# Fitting an antibody to a charged helical surface

A helical surface crowded with arginines and acidic residues poses a chemical problem: a binder must replace the water around those charges while also covering the nonpolar patches between them. The target here was the exodeoxyribonuclease VII small subunit from Actinomycetota, and the binder was an antibody Fv. No design was made or assayed; all structures and binding outcomes were computed.

Target sequence: MTPTPAPQGPTYAAAVDELEAILAELEDDRLDVDRLAERVARAAELIRLCRDRITGTRIEVERIVADLDVGPAS

Starting design: VH: QVQLVQSGAEVKKPGSSVKVSCKASGYTFTDLFIHWVRQAPGQGLEWIGYIDPIDGFTEYNQKFKDKATITADESTNTAYMELSSLRSEDTAVYYCARSPLGLDYWGQGTLVTVSS VL: DIQMTQSPSTLSASVGDRVTITCSASSSVNYLHWYQQKPGKAPKLLIYTATNLQSGVPARFSGSGSGTEFTLTISSLQPDDFATYYCHQGWSSPFTFGQGTKVEVK

A model of the two together, with the target as the first chain:
Amino acid sequence: MTPTPAPQGPTYAAAVDELEAILAELEDDRLDVDRLAERVARAAELIRLCRDRITGTRIEVERIVADLDVGPAS
Amino acid sequence: QVQLVQSGAEVKKPGSSVKVSCKASGYTFTDLFIHWVRQAPGQGLEWIGYIDPIDGFTEYNQKFKDKATITADESTNTAYMELSSLRSEDTAVYYCARSPLGLDYWGQGTLVTVSS
Amino acid sequence: DIQMTQSPSTLSASVGDRVTITCSASSSVNYLHWYQQKPGKAPKLLIYTATNLQSGVPARFSGSGSGTEFTLTISSLQPDDFATYYCHQGWSSPFTFGQGTKVEVK
Repeated sequence: MTPTPAPQGPTYAAAVDELEAILAELEDDRLDVDRLAERVARAAELIRLCRDRITGTRIEVERIVADLDVGPAS
Repeated sequence: QVQLVQSGAEVKKPGSSVKVSCKASGYTFTDLFIHWVRQAPGQGLEWIGYIDPIDGFTEYNQKFKDKATITADESTNTAYMELSSLRSEDTAVYYCARSPLGLDYWGQGTLVTVSS
Repeated sequence: DIQMTQSPSTLSASVGDRVTITCSASSSVNYLHWYQQKPGKAPKLLIYTATNLQSGVPARFSGSGSGTEFTLTISSLQPDDFATYYCHQGWSSPFTFGQGTKVEVK
């Protein structure tokens, strides 16, 4: 079963967009030390939300494929 | 069939602790998060926290960070939530529930009653 | 914390009615879910990510909305649909629930 890299809908894209913004912020030389922990914690949360979405899509695809193998009872 | 089976009802005294179990079956335990949600009598749902069983990472509602401790045991496919320093306002039904997209399967709930 | 506010808190309806429940978030959320709960039972997922119908849920249930405003609609209320409904955001911790909307017999 091929992993589904692109999730359905904009919610995964929004999570990736915020994650990319945080990563850019963390590379900035003027990073505030007090804000660092907050931004890292949010990045970790977003990564887990993305994994949850990917796993959910995989499970949904597996269910759809299983349903296609079950035709109407004769 | 995906199933989450929780431990039975508990009656506890103030100041004690309780550990509620949530045994998962019908799927790969480490694939998905286990969330804990409580419901006080006649009240709505309140999110406590979750565990990612693959590495034991937890995240808590700040309200519960000094009250609840969530753990998981991969060898038994079981998540746990321990509540410490119980008070009467901790009386509630406690649910475990599985991600991934929303909470698609829930345990039957564990009533924890705290009374003197 | 993102506050989730449902409206109405209680709603009286008859079989066959079109029922609409709203959920407002205090700031934008990208993961919004709807649950049904009957007394003495665990909640049951109806709609995930605002618009997606969970497997096994009747087609009379639908979800819409984005950002801060979300709606659950039951197109033709059935006897099995008298229950309490909750919205839930899974976007930003703490992953808060709405206060619930009780749909009861008129």

Numbering is sequential along each chain, with binder residues marked VH or VL. Initially, VH faced the target stretch from Arg48 to Ile59, while VL lay mainly against target Thr11, Ala14, Ala15, Arg42 and Glu45. Each candidate was built from, and compared with, the incumbent, the best design so far.

## Candidate 1

With glutamate in place of VH Asp31, predicted binding improved over the starting design. Both side chains in this CDR-H1 position formed a salt bridge with target Arg58. The extra methylene may have eased the reach, though the contacts showed no difference. This became the incumbent.

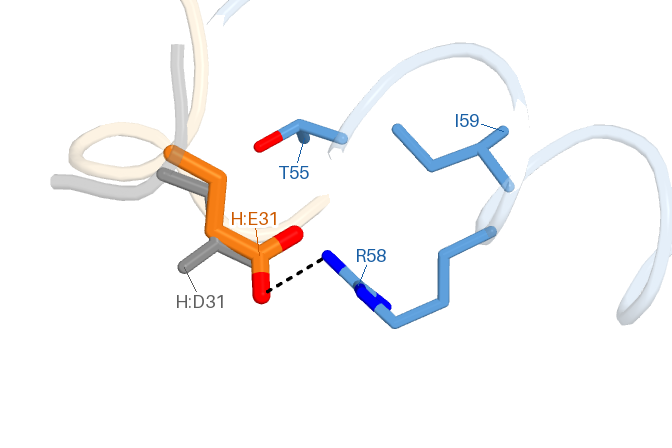
Glutamate (orange) in place of VH Asp31 (gray), with target Thr55, Arg58 and Ile59 (blue). Here and below, any dashes link polar atoms that lie close in one sampled model; a bond that most other predictions lack is treated as absent in the text.

## Candidate 2

Leucine in place of VL Trp91 lowered predicted affinity. The CDR-L3 tryptophan had covered target Ala14, Ala15 and Leu46, with a backbone hydrogen bond to Arg42. The variant had no reliable pose, perhaps because leucine was too small for that patch. Tryptophan stayed.

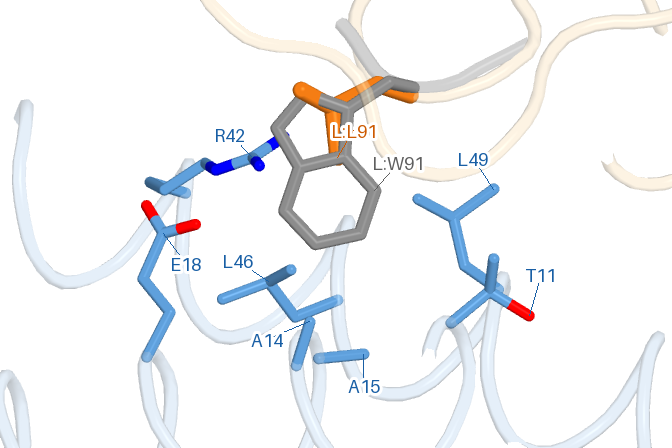
Leucine in place of VL Trp91, overlaid on the earlier pose, with target Ala14, Ala15, Arg42 and Leu46.

## Candidate 3

The variant with arginine in place of VH Ser99, isoleucine in place of VL Tyr31 and tyrosine in place of VL Trp91 was modelled as a severely compromised binder. It could not be placed with confidence. The changes disturbed a hydrogen bond to target Asp52, packing on target Thr11 and Leu49, and the tryptophan's patch, so blame could not be divided. None was kept.

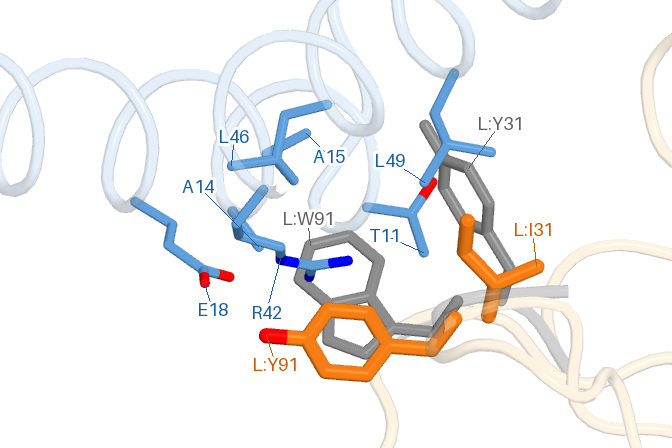
Tyrosine in place of VL Trp91 and isoleucine in place of VL Tyr31, overlaid on the earlier pose, with target Thr11, Ala14, Ala15 and Leu49.

## Candidate 4

With arginine in place of VL Ser92, predicted binding improved. Serine had only grazed target Arg42 and Glu45. Arginine reached from CDR-L3 to form a salt bridge with target Glu18 and lay against Arg42, gains that apparently outweighed the neighboring like charge. The change was carried forward.

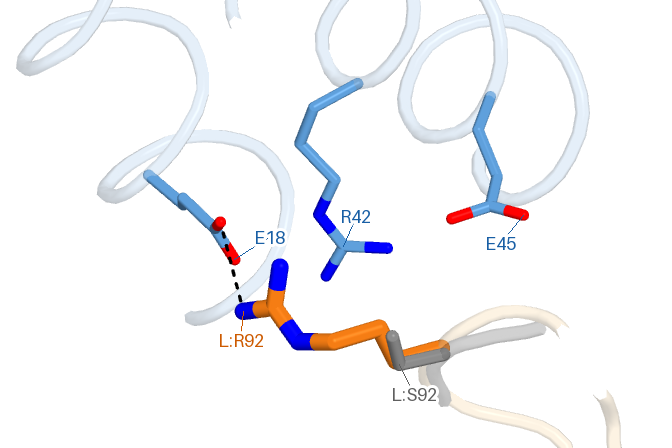
Arginine in place of VL Ser92, with target Glu18, Arg42 and Glu45.

## Candidate 5

Glycine in place of VH Phe57, leucine in place of VH Ser99 and arginine in place of VL Ser55 together lowered predicted affinity sharply. The original residues had packed against target Arg48 and hydrogen-bonded to target Asp52 and Arg63, respectively. No dependable pose emerged to show which change mattered, and the incumbent stood.

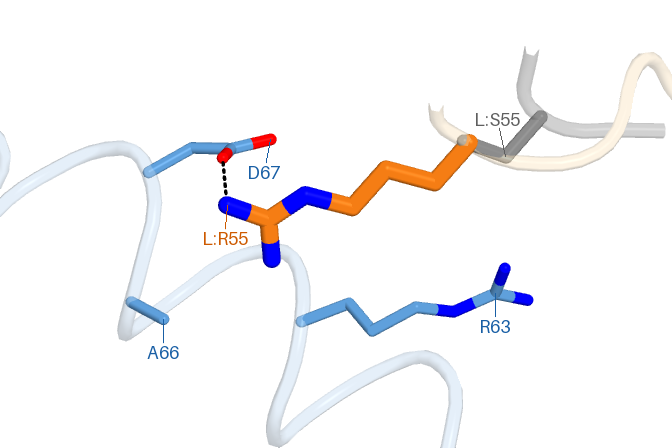
Arginine in place of VL Ser55, with target Arg63, Ala66 and Asp67.

## Candidate 6

The variant with only leucine in place of VH Ser99 was modelled as a weaker binder. In CDR-H3, a hydrogen bond to target Asp52 gave way to nonpolar contact, and VH Phe33 and Pro100 lost their packing on that aspartate. In this setting, leucine probably covered the carboxylate without compensation. It was set aside.

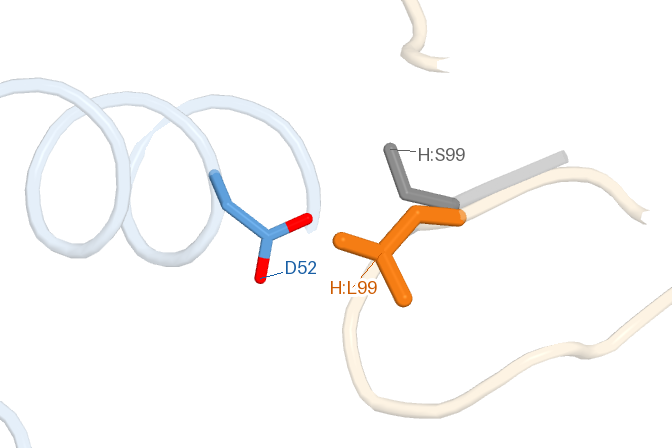
Leucine in place of VH Ser99, with target Asp52.

## Candidate 7

With leucine in place of VH Ser99, tyrosine in place of VH Leu101, leucine in place of VL Tyr31 and arginine in place of VL Ser55, predicted binding improved.

VH Tyr101 retained the packing on target Arg53 and Gly56. It added a backbone hydrogen bond to target Asp52, plus hydrogen bonds to Thr57 and the backbone of Gly56 and Thr57. These may have offset the bond lost at VH 99, although no change could be credited alone. VL Leu31 touched target Thr11 but not Leu49, VL Asn30 gained a backbone hydrogen bond to Thr11, and VL Arg55 packed against target Arg63 despite their like charges. All four changes were adopted.

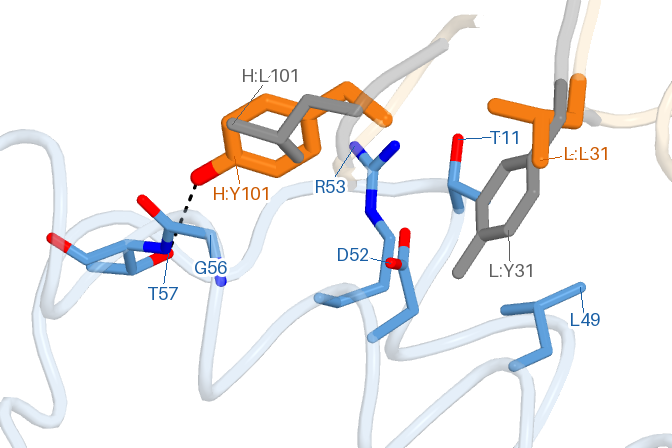
Tyrosine in place of VH Leu101 and leucine in place of VL Tyr31, with target Thr11, Leu49, Asp52, Arg53, Gly56 and Thr57.

## Candidate 8

Isoleucine in place of VH Phe33 greatly lowered predicted affinity. The CDR-H1 ring had spanned target Arg48, Arg51 and Asp52, and the variant found no convincing pose. With the surrounding residues unchanged, the smaller, branched side chain may have fitted poorly. The incumbent remained.

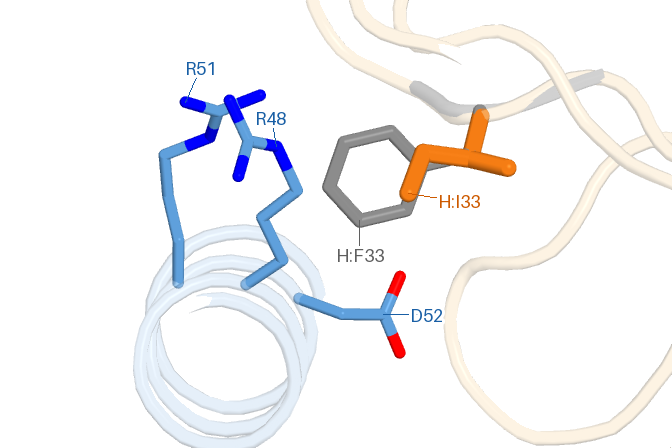
Isoleucine in place of VH Phe33, overlaid on the earlier pose, with target Arg48, Arg51 and Asp52.

## Candidate 9

The variant with glutamate in place of VH Tyr50, lysine in place of VH Glu59 and leucine in place of VH Tyr101 was modelled as a far poorer binder. Position 50 lost its packing on target Arg48, and Lys59 merely brushed that arginine instead of pairing with target Glu45. Leu101 kept only the contact with target Gly56, while VL Phe95 left Glu45. Removing the like charge beside Glu45 evidently did not repay these losses, and the set was discarded.

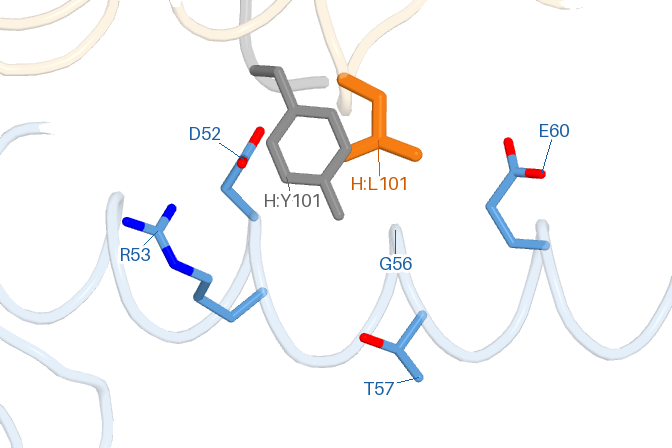
Leucine in place of VH Tyr101, with target Asp52, Arg53, Gly56 and Thr57.

## Candidate 10

With isoleucine in place of VH Phe33, glycine in place of VH Phe57 and glutamine in place of VL Tyr48, predicted binding improved. Ile33 packed only on target Arg48, which Gly57 scarcely touched, and the framework Gln48 lightly met target Arg53. Meanwhile, VH Asp52 gained packing on target Arg48, and VH Ile54 on target Arg51.

Removing both rings may have let CDR-H2 settle closer to the arginines. Each VH change had appeared in a much weaker prediction, so context seemed to matter. All three changes entered the incumbent.

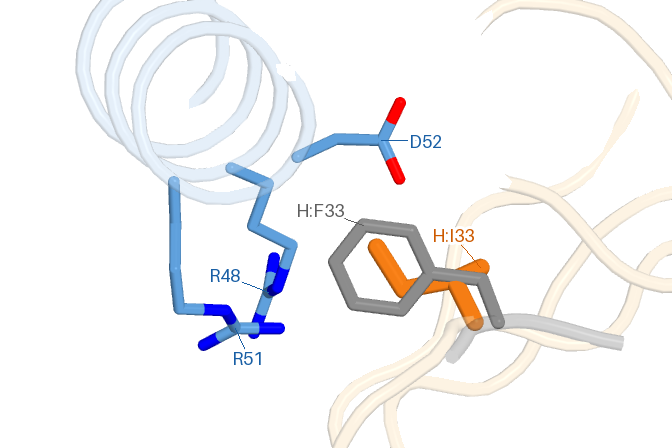
Isoleucine in place of VH Phe33, with target Arg48, Arg51 and Asp52.

## Candidate 11

Tryptophan in place of VH Asp52 lowered predicted affinity steeply, leaving no trustworthy pose. The CDR-H2 aspartate had formed salt bridges with both target Arg48 and Arg51. A bulky, neutral indole could supply neither and probably crowded the site. Aspartate stayed.

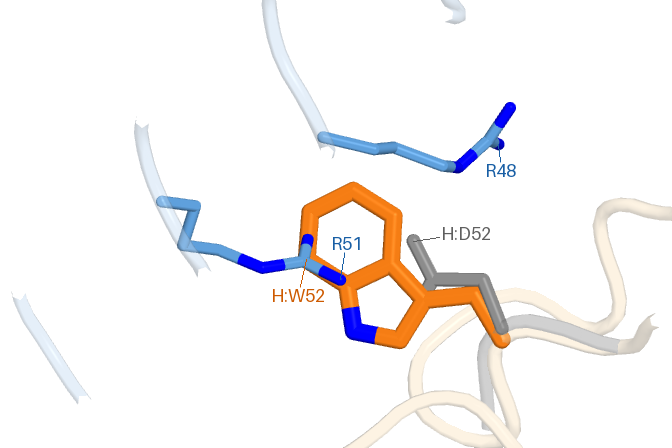
Tryptophan in place of VH Asp52, overlaid on the earlier pose, with target Arg48 and Arg51.

## Candidate 12

The variant with isoleucine in place of VH Tyr50, valine in place of VH Ile54, and glutamate in place of both VL Leu31 and VL Arg55 was modelled as a badly compromised binder.

New salt bridges joined VL Glu31 to target Arg53, VL Glu55 to target Arg63, and VH Glu59 to target Arg48. However, VL Glu31 gave up nonpolar packing and approached the like charge of target Asp52, and the smaller VH residues hardly reached the arginines. VH Asp52 and Asp55 lost their bridges to Arg48, and VH Tyr101 its bond to target Gly56. The new ion pairs apparently could not compensate, and nothing was retained.

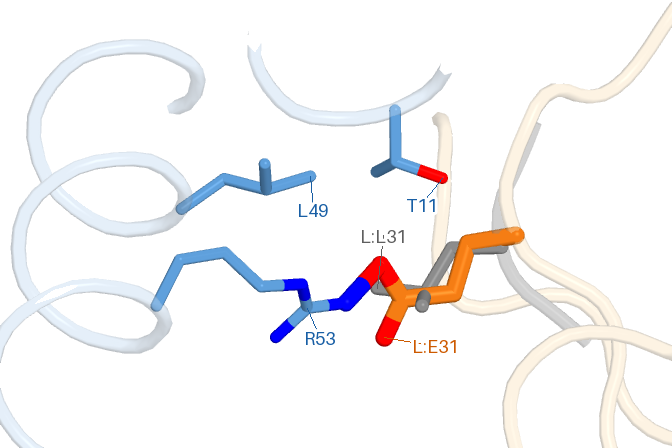
Glutamate in place of VL Leu31, with target Thr11, Leu49 and Arg53.

## Candidate 13

With phenylalanine in place of VH Leu32, glutamine in place of both VH Tyr101 and VL Arg55, and tryptophan in place of VL Phe95, predicted binding weakened greatly. VH Phe32 still covered target Thr55 and Ile59, while VL Gln55 and Trp95 traded packing for hydrogen bonds to target Arg63 and Glu45. VH Gln101 lost the hydrogen bonds to target Gly56 and Thr57, a possible but unisolated cause. The incumbent held.

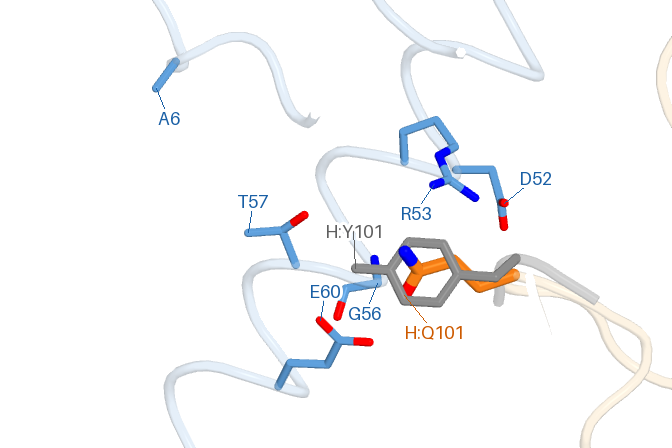
Glutamine in place of VH Tyr101, with target Asp52, Arg53, Gly56 and Thr57.

## Candidate 14

Arginine in place of VH Asp55, leucine in place of VH Pro100, serine in place of VL Gln48 and proline in place of VL Phe95 together cut predicted affinity sharply. No pose was well defined. The charge reversal removed a salt bridge to target Arg48, and the proline exchanges may have reshaped loops that had rested on target Gly56 and Glu45. All were dropped.

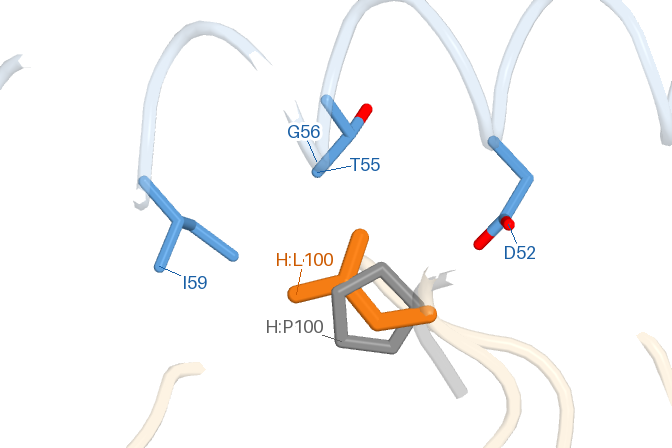
Leucine in place of VH Pro100, overlaid on the earlier pose, with target Asp52, Thr55, Gly56 and Ile59.

## Candidate 15

The variant with phenylalanine in place of VH Tyr101 was modelled as a much weaker binder, with an uncertain pose. Only the hydroxyl had been removed, suggesting that a ring here depended on hydrogen bonding near target Gly56 and Thr57. Tyrosine was retained.

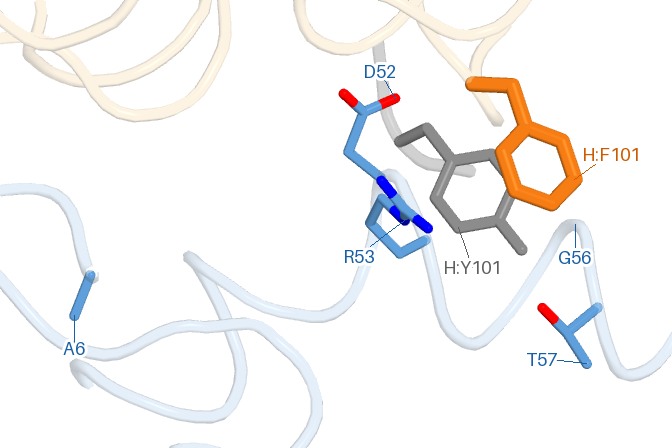
Phenylalanine in place of VH Tyr101, with target Asp52, Arg53, Gly56 and Thr57.

## Candidate 16

With glutamate in place of VH Asp52, predicted binding weakened greatly. The pose shifted, and glutamate paired with target Arg51 but not Arg48. VH Asp55 also lost its salt bridge, and VH Ile33 and Ile54 their packing. The site thus seemed to demand a particular length as well as charge, and aspartate stayed.

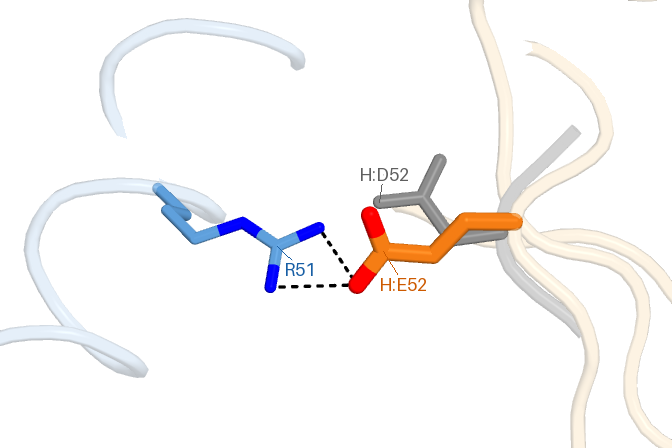
Glutamate in place of VH Asp52, with the old binder overlaid on the new pose beside target Arg51.

## Candidate 17

Serine in place of VH Tyr101 left predicted affinity about unchanged. Serine kept the backbone hydrogen bond to target Asp52 and formed a hydrogen bond to Arg53, while giving up tyrosine's other contacts. Given the result with phenylalanine, a satisfied hydroxyl may have mattered more than bulk. The incumbent was kept.

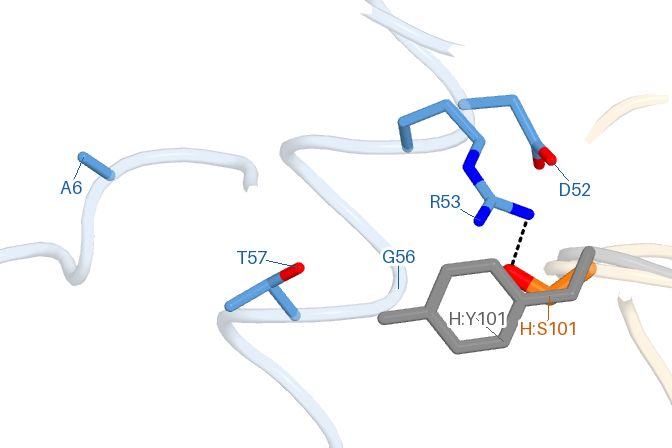
Serine in place of VH Tyr101, with target Asp52, Arg53, Gly56 and Thr57.

## What the target wants

Candidate 10 was the best design overall, with a confidently modelled interface and far better predicted binding than the start. It carried Glu31, Ile33, Gly57, Leu99 and Tyr101 in VH, and Leu31, Gln48, Arg55 and Arg92 in VL.

Final design: VH: QVQLVQSGAEVKKPGSSVKVSCKASGYTFTELIIHWVRQAPGQGLEWIGYIDPIDGGTEYNQKFKDKATITADESTNTAYMELSSLRSEDTAVYYCARLPYGLDYWGQGTLVTVSS VL: DIQMTQSPSTLSASVGDRVTITCSASSSVNLLHWYQQKPGKAPKLLIQTATNLQRGVPARFSGSGSGTEFTLTISSLQPDDFATYYCHQGWRSPFTFGQGTKVEVK

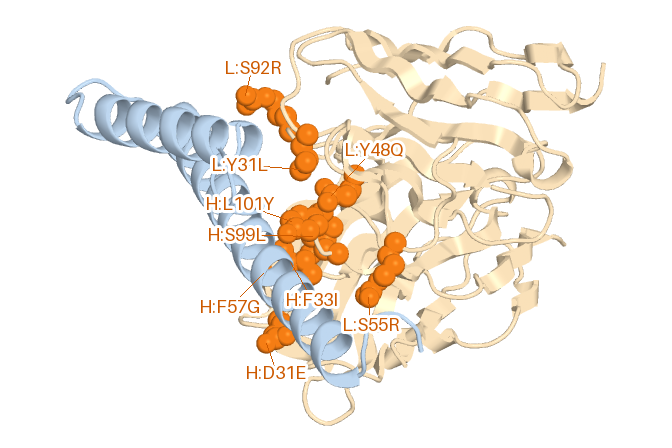
The final complex, with the target pale blue, the binder pale orange and side chains differing from the start as orange spheres.

The predictions favored short acidic side chains facing target Arg48 and Arg51: above all aspartate at VH 52, supported by VH Asp55 and packing from VH Ile33, Tyr50 and Ile54. They favored glutamate at VH 31 for target Arg58, and arginine at VL 92 for target Glu18. VL 91 did best with tryptophan over target Ala14 and Ala15, and VH 101 with a hydroxyl-bearing residue, either tyrosine or serine.

The predictions argued against lengthening or enlarging VH Asp52, shrinking VL Trp91, removing the hydroxyl from VH Tyr101, or adding peripheral salt bridges at the expense of those to target Arg48. VH Ile33 and Leu99 were favored only alongside other changes, and each lowered predicted affinity when introduced alone.